# Tuning a minibinder against YoeB, swap by swap

The target, the bacterial endoribonuclease YoeB: MYLVKFARQAAKDARRLKSAGLDKKAKVLVAVVSKDPFGYPPAFEPLVGSLQGMYSRRINRQHRFVYEVIEGELEEGGVAYEGIVRVLSMWTHYESF

The starting minibinder, 93 residues long: SLEGFSKEDRTKGFLNFAYFVERFQDIKDENPNLSHEEQIEVLKSLRKEIAAKLSPDVRAVFLYYYNLLLSAHKAGKFKSDEDIADFVVMLLQ

Modelled complex:
Amino acid sequence: MYLVKFARQAAKDARRLKSAGLDKKAKVLVAVVSKDPFGYPPAFEPLVGSLQGMYSRRINRQHRFVYEVIEGELEEGGVAYEGIVRVLSMWTHYESF
Amino acid sequence: SLEGFSKEDRTKGFLNFAYFVERFQDIKDENPNLSHEEQIEVLKSLRKEIAAKLSPDVRAVFLYYYNLLLSAHKAGKFKSDEDIADFVVMLLQ
């Protein structure tokens, strides 16, 4: 299992998702990446260019769950983890296209 | 019980169950007036679609989680979609 952590921007995005009624979708994606960061279904995409080394999963048509994977065994709160999934963003502004 | 399955098959089965839940949430979002019985029929239809694509061992793990969710839904345990998402998180471990 992977320890899921939220970067500052992702923590702000979580509040926005909750206000939009989309936090249920993000919660399921947290469980998915905690179990296996590269598991499918649901599908994920490796990001390219300046975002290379990051991954994206769909929340809905507009919003994406963007994360990175930091391999390396660790223990926190008496639980052993295979690594960290760091959630970078969950609120992508697609309407600006 | 999942004691007879490999870690790989247990993981794949759980991931397919999480995917099933995402599909169900999407259908409910697109169809907000579904009755309880209509929701049960959606669950059965999605189960059939997803299970058909799985190997026998992965399918058995998926069906284990599916039957837990179906039983809880029939028992009226889910008052909101947040309850269903919490159910997925509870089953992660």
């Amino acid at each position: 299992m992977y320890l899921v952590k939220f970067a500052r921007q992702a923590a702000k995005d979580a509040r926005r998702l909750k206000s939009a009624g989309l936090d249920k979708k993000a919660k399921v994606l947290v469980a998915v990446v905690s179990k296996d960061p590269f598991g499918y279904p649901p599908a994920f995409e490796p990001l390219v260019g300046s975002l290379q080394g990051m991954y994206s999963r769909r929340i809905n048509r507009q919003h994406r769950f963007v994360y990175e994977v930091i391999e390396g065994e660790l223990e926190e709160g008496g639980v052993a983890y295979e690594g960290i999934v760091r959630v970078l963003s969950m609120w992508t502004h697609y309407e600006s296209f | 019980s999942l004691e007879g399955f490999s870690k790989e098959d247990r993981t794949k089965g759980f991931l397919n169950f999480a995917y099933f839940v995402e599909r169900f949430q999407d259908i409910k979002d697109e169809n907000p007036n579904l009755s309880h019985e209509e929701q049960i029929e959606v669950l059965k239809s999605l189960r059939k679609e997803i299970a058909a694509k799985l190997s026998p061992d992965v399918r058995a793990v998926f069906l284990y989680y599916y039957n837990l969710l179906l039983s809880a839904h029939k028992a009226g345990k889910f008052k909101s979609d947040e309850d269903i998402a919490d159910f997925v998180v509870m089953l992660l471990q």

The site on YoeB centers on a helical stretch from D23 to K35 and the loop after it. One end is charged, with D23, K24, K25 and K27. The middle offers nonpolar V28, A31 and V32, and the loop adds G39, Y40, P41 and P42. The binder meets this surface with helices 1 and 4.

All structures and outcomes here come from computation, and none is a laboratory measurement. Each mutant is made from the baseline, meaning the best design so far, and is compared with it.

1. The L92M swap in binder helix 4 is predicted to reduce affinity for the target. Leucine rests against target M1, A31 and K35, whereas the mutant has no reliably modelled binding position. Methionine is also nonpolar, so the loss may reflect a preference for leucine's branched, less flexible shape. The baseline keeps L92.

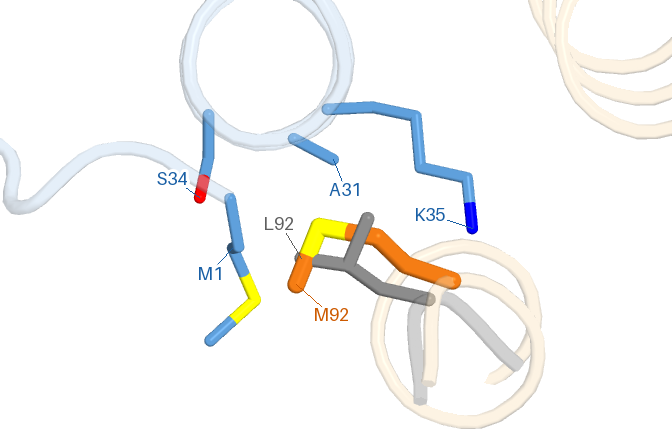
Binder L92M beside target M1, A31, S34 and K35, with the old side chain in gray, the new one in orange and target residues in blue. Dashes in these pictures mark polar contacts in a single prediction; only those that persist from model to model count as bonds in the text.

2. With L15N and D29E in helix 1, the binder is expected to hold the target more loosely. Binder L15 lies against target V32 and G39, and binder D29 forms salt bridges with target K24 and K25. The mutant's placement is uncertain. Putting a polar amide on a nonpolar patch seems more disruptive than lengthening an acid, but the pair does not separate those effects. Neither swap is kept.

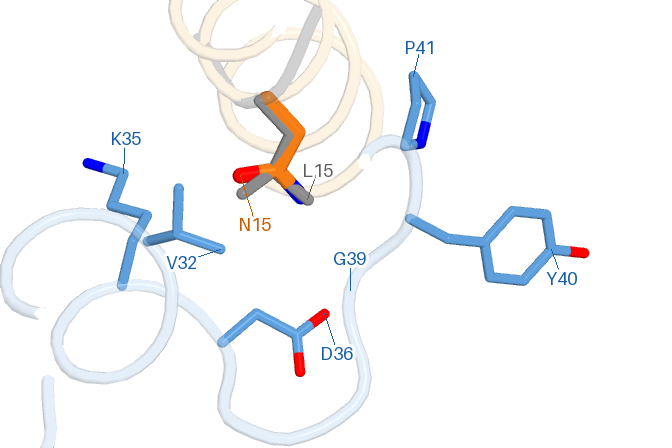
Binder L15N, overlaid on the baseline pose, with target V32, K35, D36, G39, Y40 and P41.

3. D26E with A85D is likely a setback. In the baseline, D26 of helix 1 pairs with target K25, and A85 of helix 4 tucks against target K24 and K27. An acid near those lysines might look attractive, yet no dependable complex emerges. Aspartate may fit poorly where a methyl group sat, or the longer glutamate may misalign a salt bridge. Both swaps are dropped.

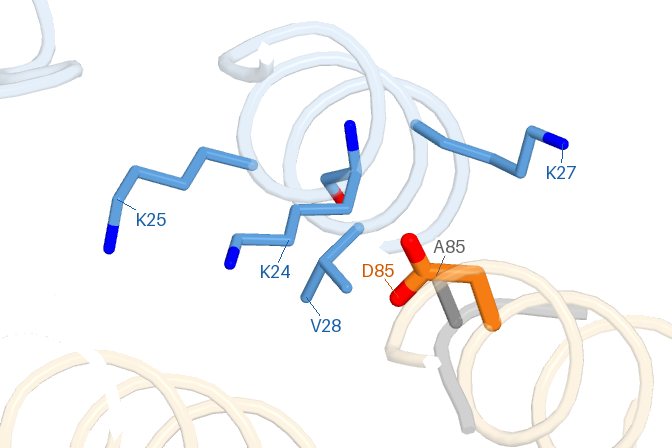
Binder A85D, overlaid on the baseline pose, with target K24, K25, K27 and V28.

4. The N16L and D86Q swaps together lower predicted affinity. Binder N16, in helix 1, touches target P41, while binder D86, in helix 4, makes a salt bridge with target K27. Glutamine gives up that charge pairing, and leucine changes the shape facing the proline. Either could matter, and the mutant's contacts are too uncertain to tell. The baseline stands.

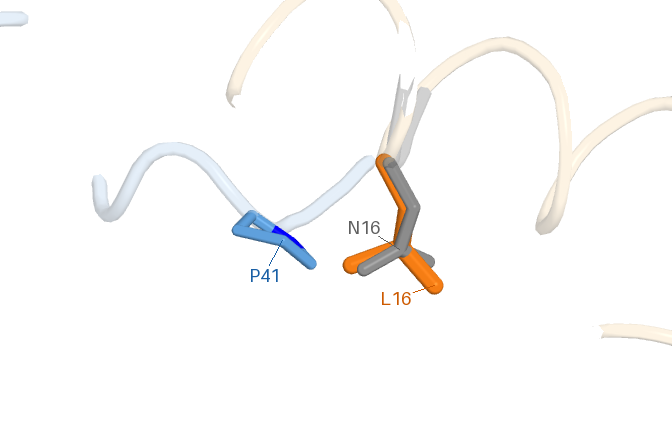
Binder N16L, overlaid on the baseline pose, with target P41.

5. Once A85V is made, the binder is modelled as binding more loosely. Alanine fits against target K24 and K27, and the valine mutant finds no convincing arrangement. Valine branches close to the backbone, so it may crowd this spot, and it is also less suited to a helix. The binder keeps A85.

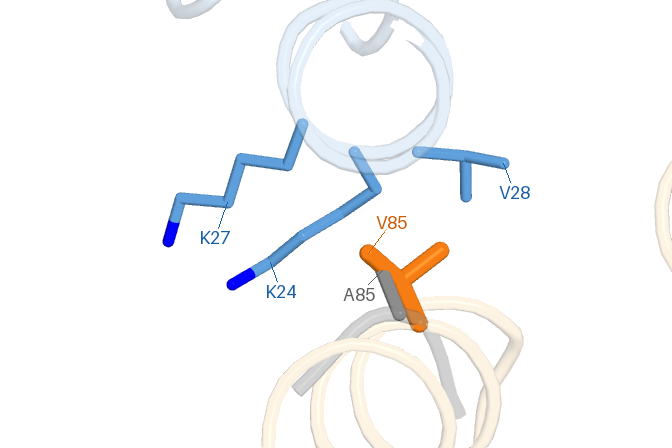
Binder A85V with target K24, K27 and V28.

6. A18F in helix 1 is probably a step backward. Alanine only grazes target V28 and V32, which could suggest room for a larger nonpolar group. With phenylalanine, however, the binder cannot be placed with confidence. The gap may be much smaller than an aromatic ring, since light contact need not mean an open pocket. The alanine stays.

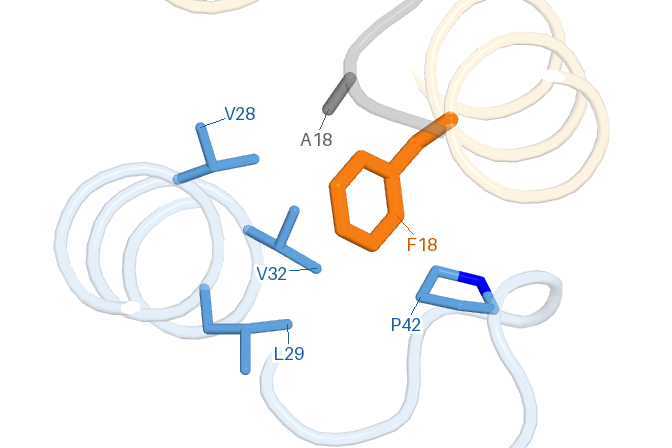
Binder A18F with target V28, L29, V32 and P42.

7. The L15A swap reduces computed affinity. Leucine reaches target V32 and G39, where the helix gives way to the loop, and trimming it to a methyl group leaves the complex poorly defined. Alanine is nonpolar and comfortable in helices, so the likely cost is lost bulk against the target. The baseline retains L15.

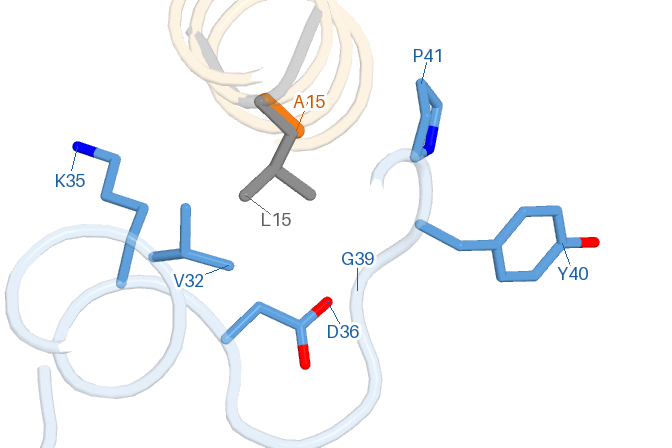
Binder L15A, overlaid on the baseline pose, with target V32, K35, D36, G39, Y40 and P41.

8. With E82M in helix 4, the binder is predicted to bind far more tightly. Glutamate holds a negative charge close to target D23, which is also negative. Methionine instead settles against target D23, K24 and K27. It plausibly both relieves the repulsion and supplies a nonpolar partner for the long hydrocarbon stems of the lysines. This mutant becomes the baseline.

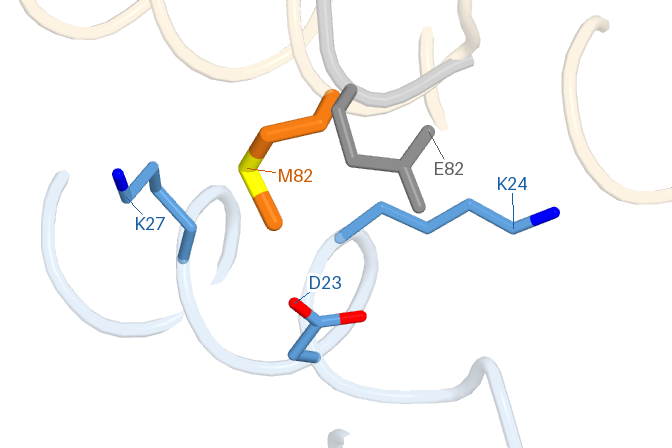
Binder E82M with target D23, K24 and K27.

9. M82Q is likely a large setback. Glutamine touches target K24 and hydrogen bonds to its backbone, but loses methionine's contacts with target D23 and K27. Both side chains are neutral and similar in length, which suggests that removing the charge is only part of methionine's advantage. Nonpolar packing seems worth more here than the new hydrogen bond, and the binder keeps M82.

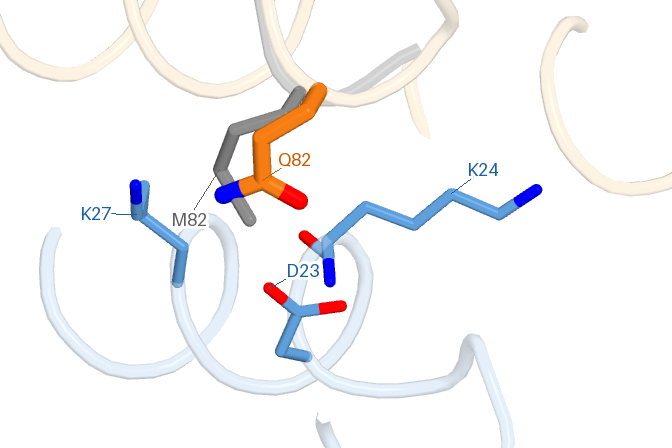
Binder M82Q with target D23, K24 and K27.

10. The D86N swap sharply reduces predicted affinity. Aspartate forms a salt bridge with target K27, and the asparagine mutant has no trustworthy docked position. The amide is nearly the same size as the acid, so it probably surrenders the charge attraction without adding any surface to compensate. The swap is discarded.

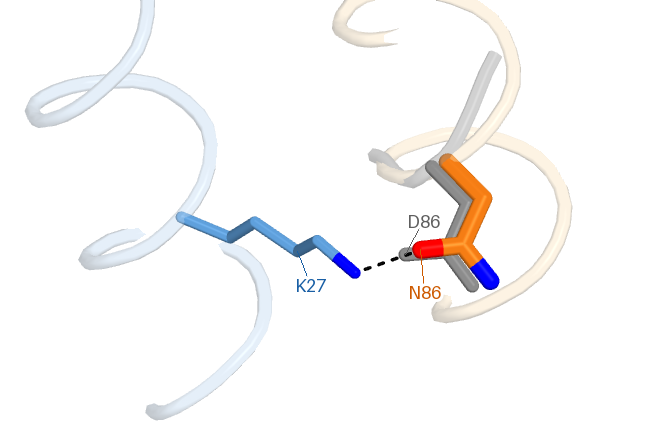
Binder D86N with target K27.

11. Carrying N16V and D86Q, the binder is expected to bind much more loosely. The swaps alter the residues facing target P41 and K27, respectively, and the modelled interface becomes unreliable. Another neutral amide at binder position 86 fits the pattern of the previous mutant, though valine could also unsettle helix 1. Their shares cannot be separated, and the baseline is unchanged.

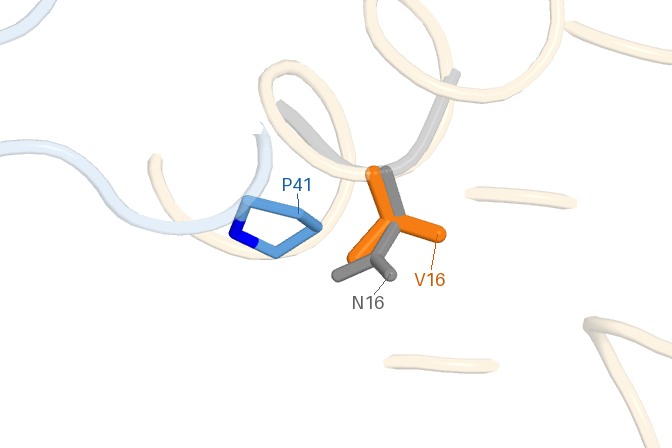
Binder N16V, overlaid on the baseline pose, with target P41.

12. L15E is probably a major loss. Leucine covers target V32 and G39, while glutamate leaves the binder without a well-defined position. Burying a charge against that uncharged patch would mean shedding water for little return. Together with the alanine and asparagine mutants, this points to a need for nonpolar bulk, and binder L15 stays.

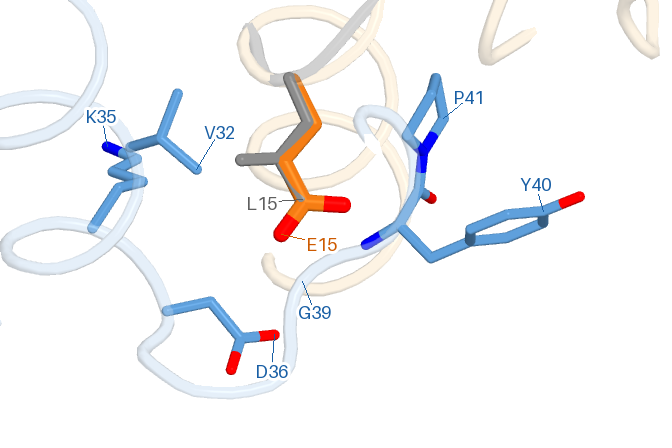
Binder L15E, overlaid on the baseline pose, with target V32, K35, D36, G39, Y40 and P41.

13. The D86Y swap enhances predicted affinity. The salt bridge to target K27 goes, and tyrosine lies against that same lysine. A lysine offers both a charged tip and a hydrocarbon stem, so an acid and a broad ring can each engage it. The neutral amides tried earlier presumably do neither job well. Y86 joins M82 in the baseline.

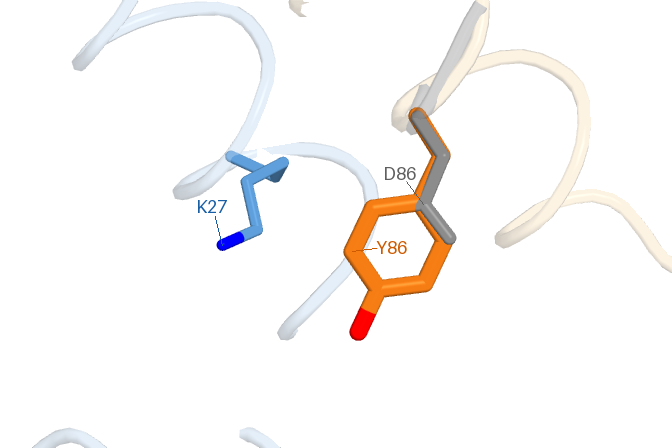
Binder D86Y with target K27.

14. Once Q25F is introduced in helix 1, the binder is computed to hold the target more tightly. Glutamine contacts target K24, and phenylalanine keeps that contact while extending to target K25. The ring probably covers the lysine stems better than a polar amide can, echoing the gains on helix 4. Binder F25 is carried forward.

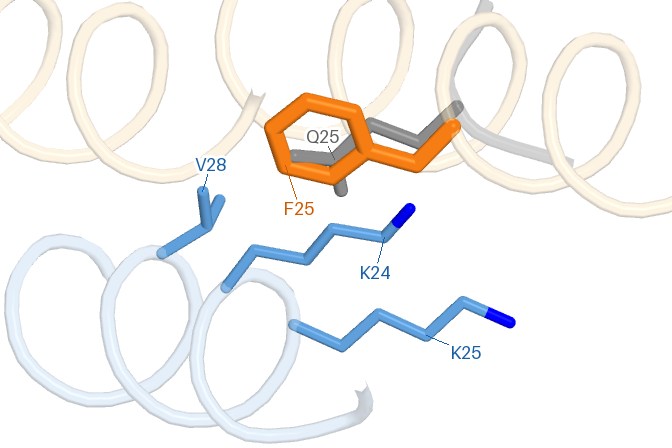
Binder Q25F with target K24, K25 and V28.

15. K12F with E22L, both in helix 1, is likely an improvement. Binder position 12 trades a hydrogen bond to the backbone of target Y40 for packing against target P41. Binder E22 touches target K25 and V28 in the current baseline, and leucine keeps these while reaching target L29 and P42. Elsewhere, binder V88 comes into contact with target V28. Aromatic rings often pair well with proline, and leucine suits the nonpolar middle of the site, but neither swap is tested alone. Both enter the baseline.

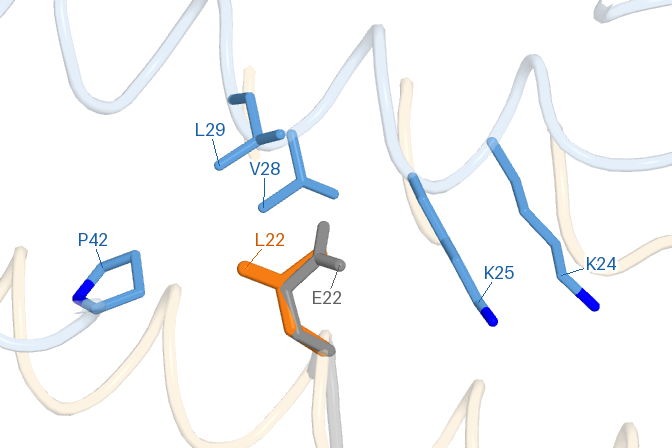
Binder E22L with target K24, K25, V28, L29 and P42.

16. The M82E and L92Y swaps together reduce modelled affinity. Glutamate gives up methionine's packing against target D23, K24 and K27 and restores the like charge near D23. Tyrosine stays on target A31 and picks up S34, but loses M1 and K35. The earlier comparison at binder position 82 makes glutamate a plausible cause, while the effect of tyrosine alone remains unknown. Neither is kept.

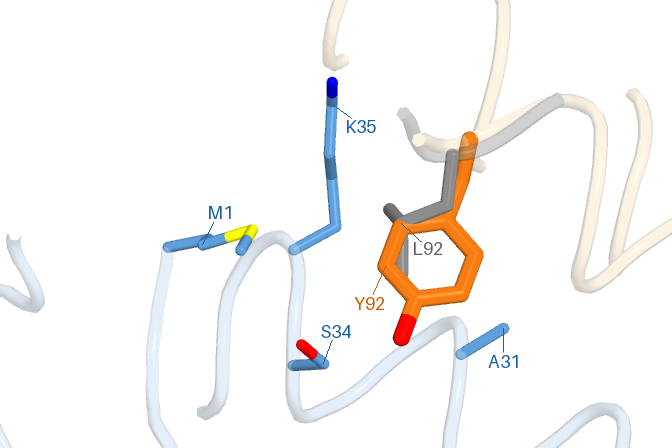
Binder L92Y with target M1, A31, S34 and K35.

17. With L15F, the binder is predicted to bind about as well as before. Phenylalanine keeps leucine's contacts with target V32 and G39 and spreads to target K35, D36, Y40 and P41. Meanwhile, neighboring binder F14 loses touch with target A31. These changes may offset each other, so wider contact by one residue need not improve the whole interface. The baseline keeps L15.

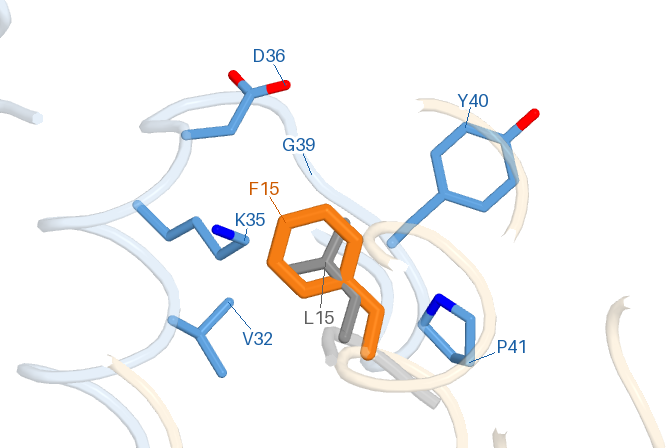
Binder L15F with target V32, K35, D36, G39, Y40 and P41.

The best design of the series carries K12F, E22L, Q25F, E82M and D86Y. It ranks far above the start, and its interface is predicted with confidence.

Its sequence: SLEGFSKEDRTFGFLNFAYFVLRFFDIKDENPNLSHEEQIEVLKSLRKEIAAKLSPDVRAVFLYYYNLLLSAHKAGKFKSDMDIAYFVVMLLQ

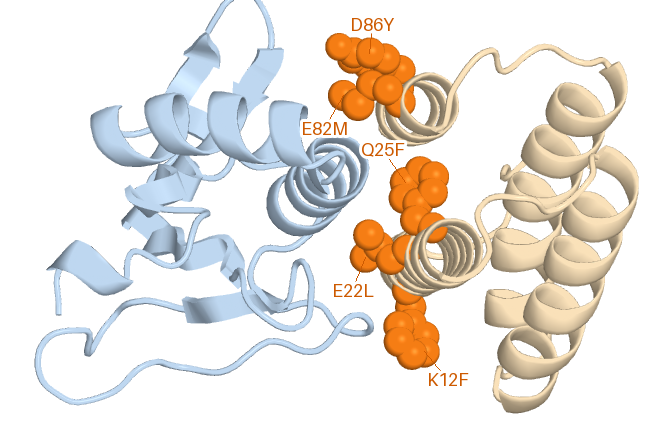
The final complex, with the target in pale blue, the binder in pale orange and the side chains that differ from the start as orange spheres.

At the charged end of the YoeB site, the predictions favor a binder that lays nonpolar surface against the lysines: methionine at binder position 82 and aromatic rings at 25 and 86. Acids still take part, with binder D26 pairing with target K25 and R58, binder D29 with target K24 and K25, and binder D81 with target K24. Over the middle of the site and the loop, they favor a large nonpolar residue at binder position 15, either leucine or phenylalanine, and F12 with L22 as a pair. Alanine fares best among the residues tried at binder positions 18 and 85, as does leucine at 92.

The predictions argue against an acid or glutamine at binder position 82, a neutral amide at 86, a small or polar residue at 15, and added bulk at 18 or 85. They reward giving up the salt bridge to target K27 only when the replacement brings good packing of its own.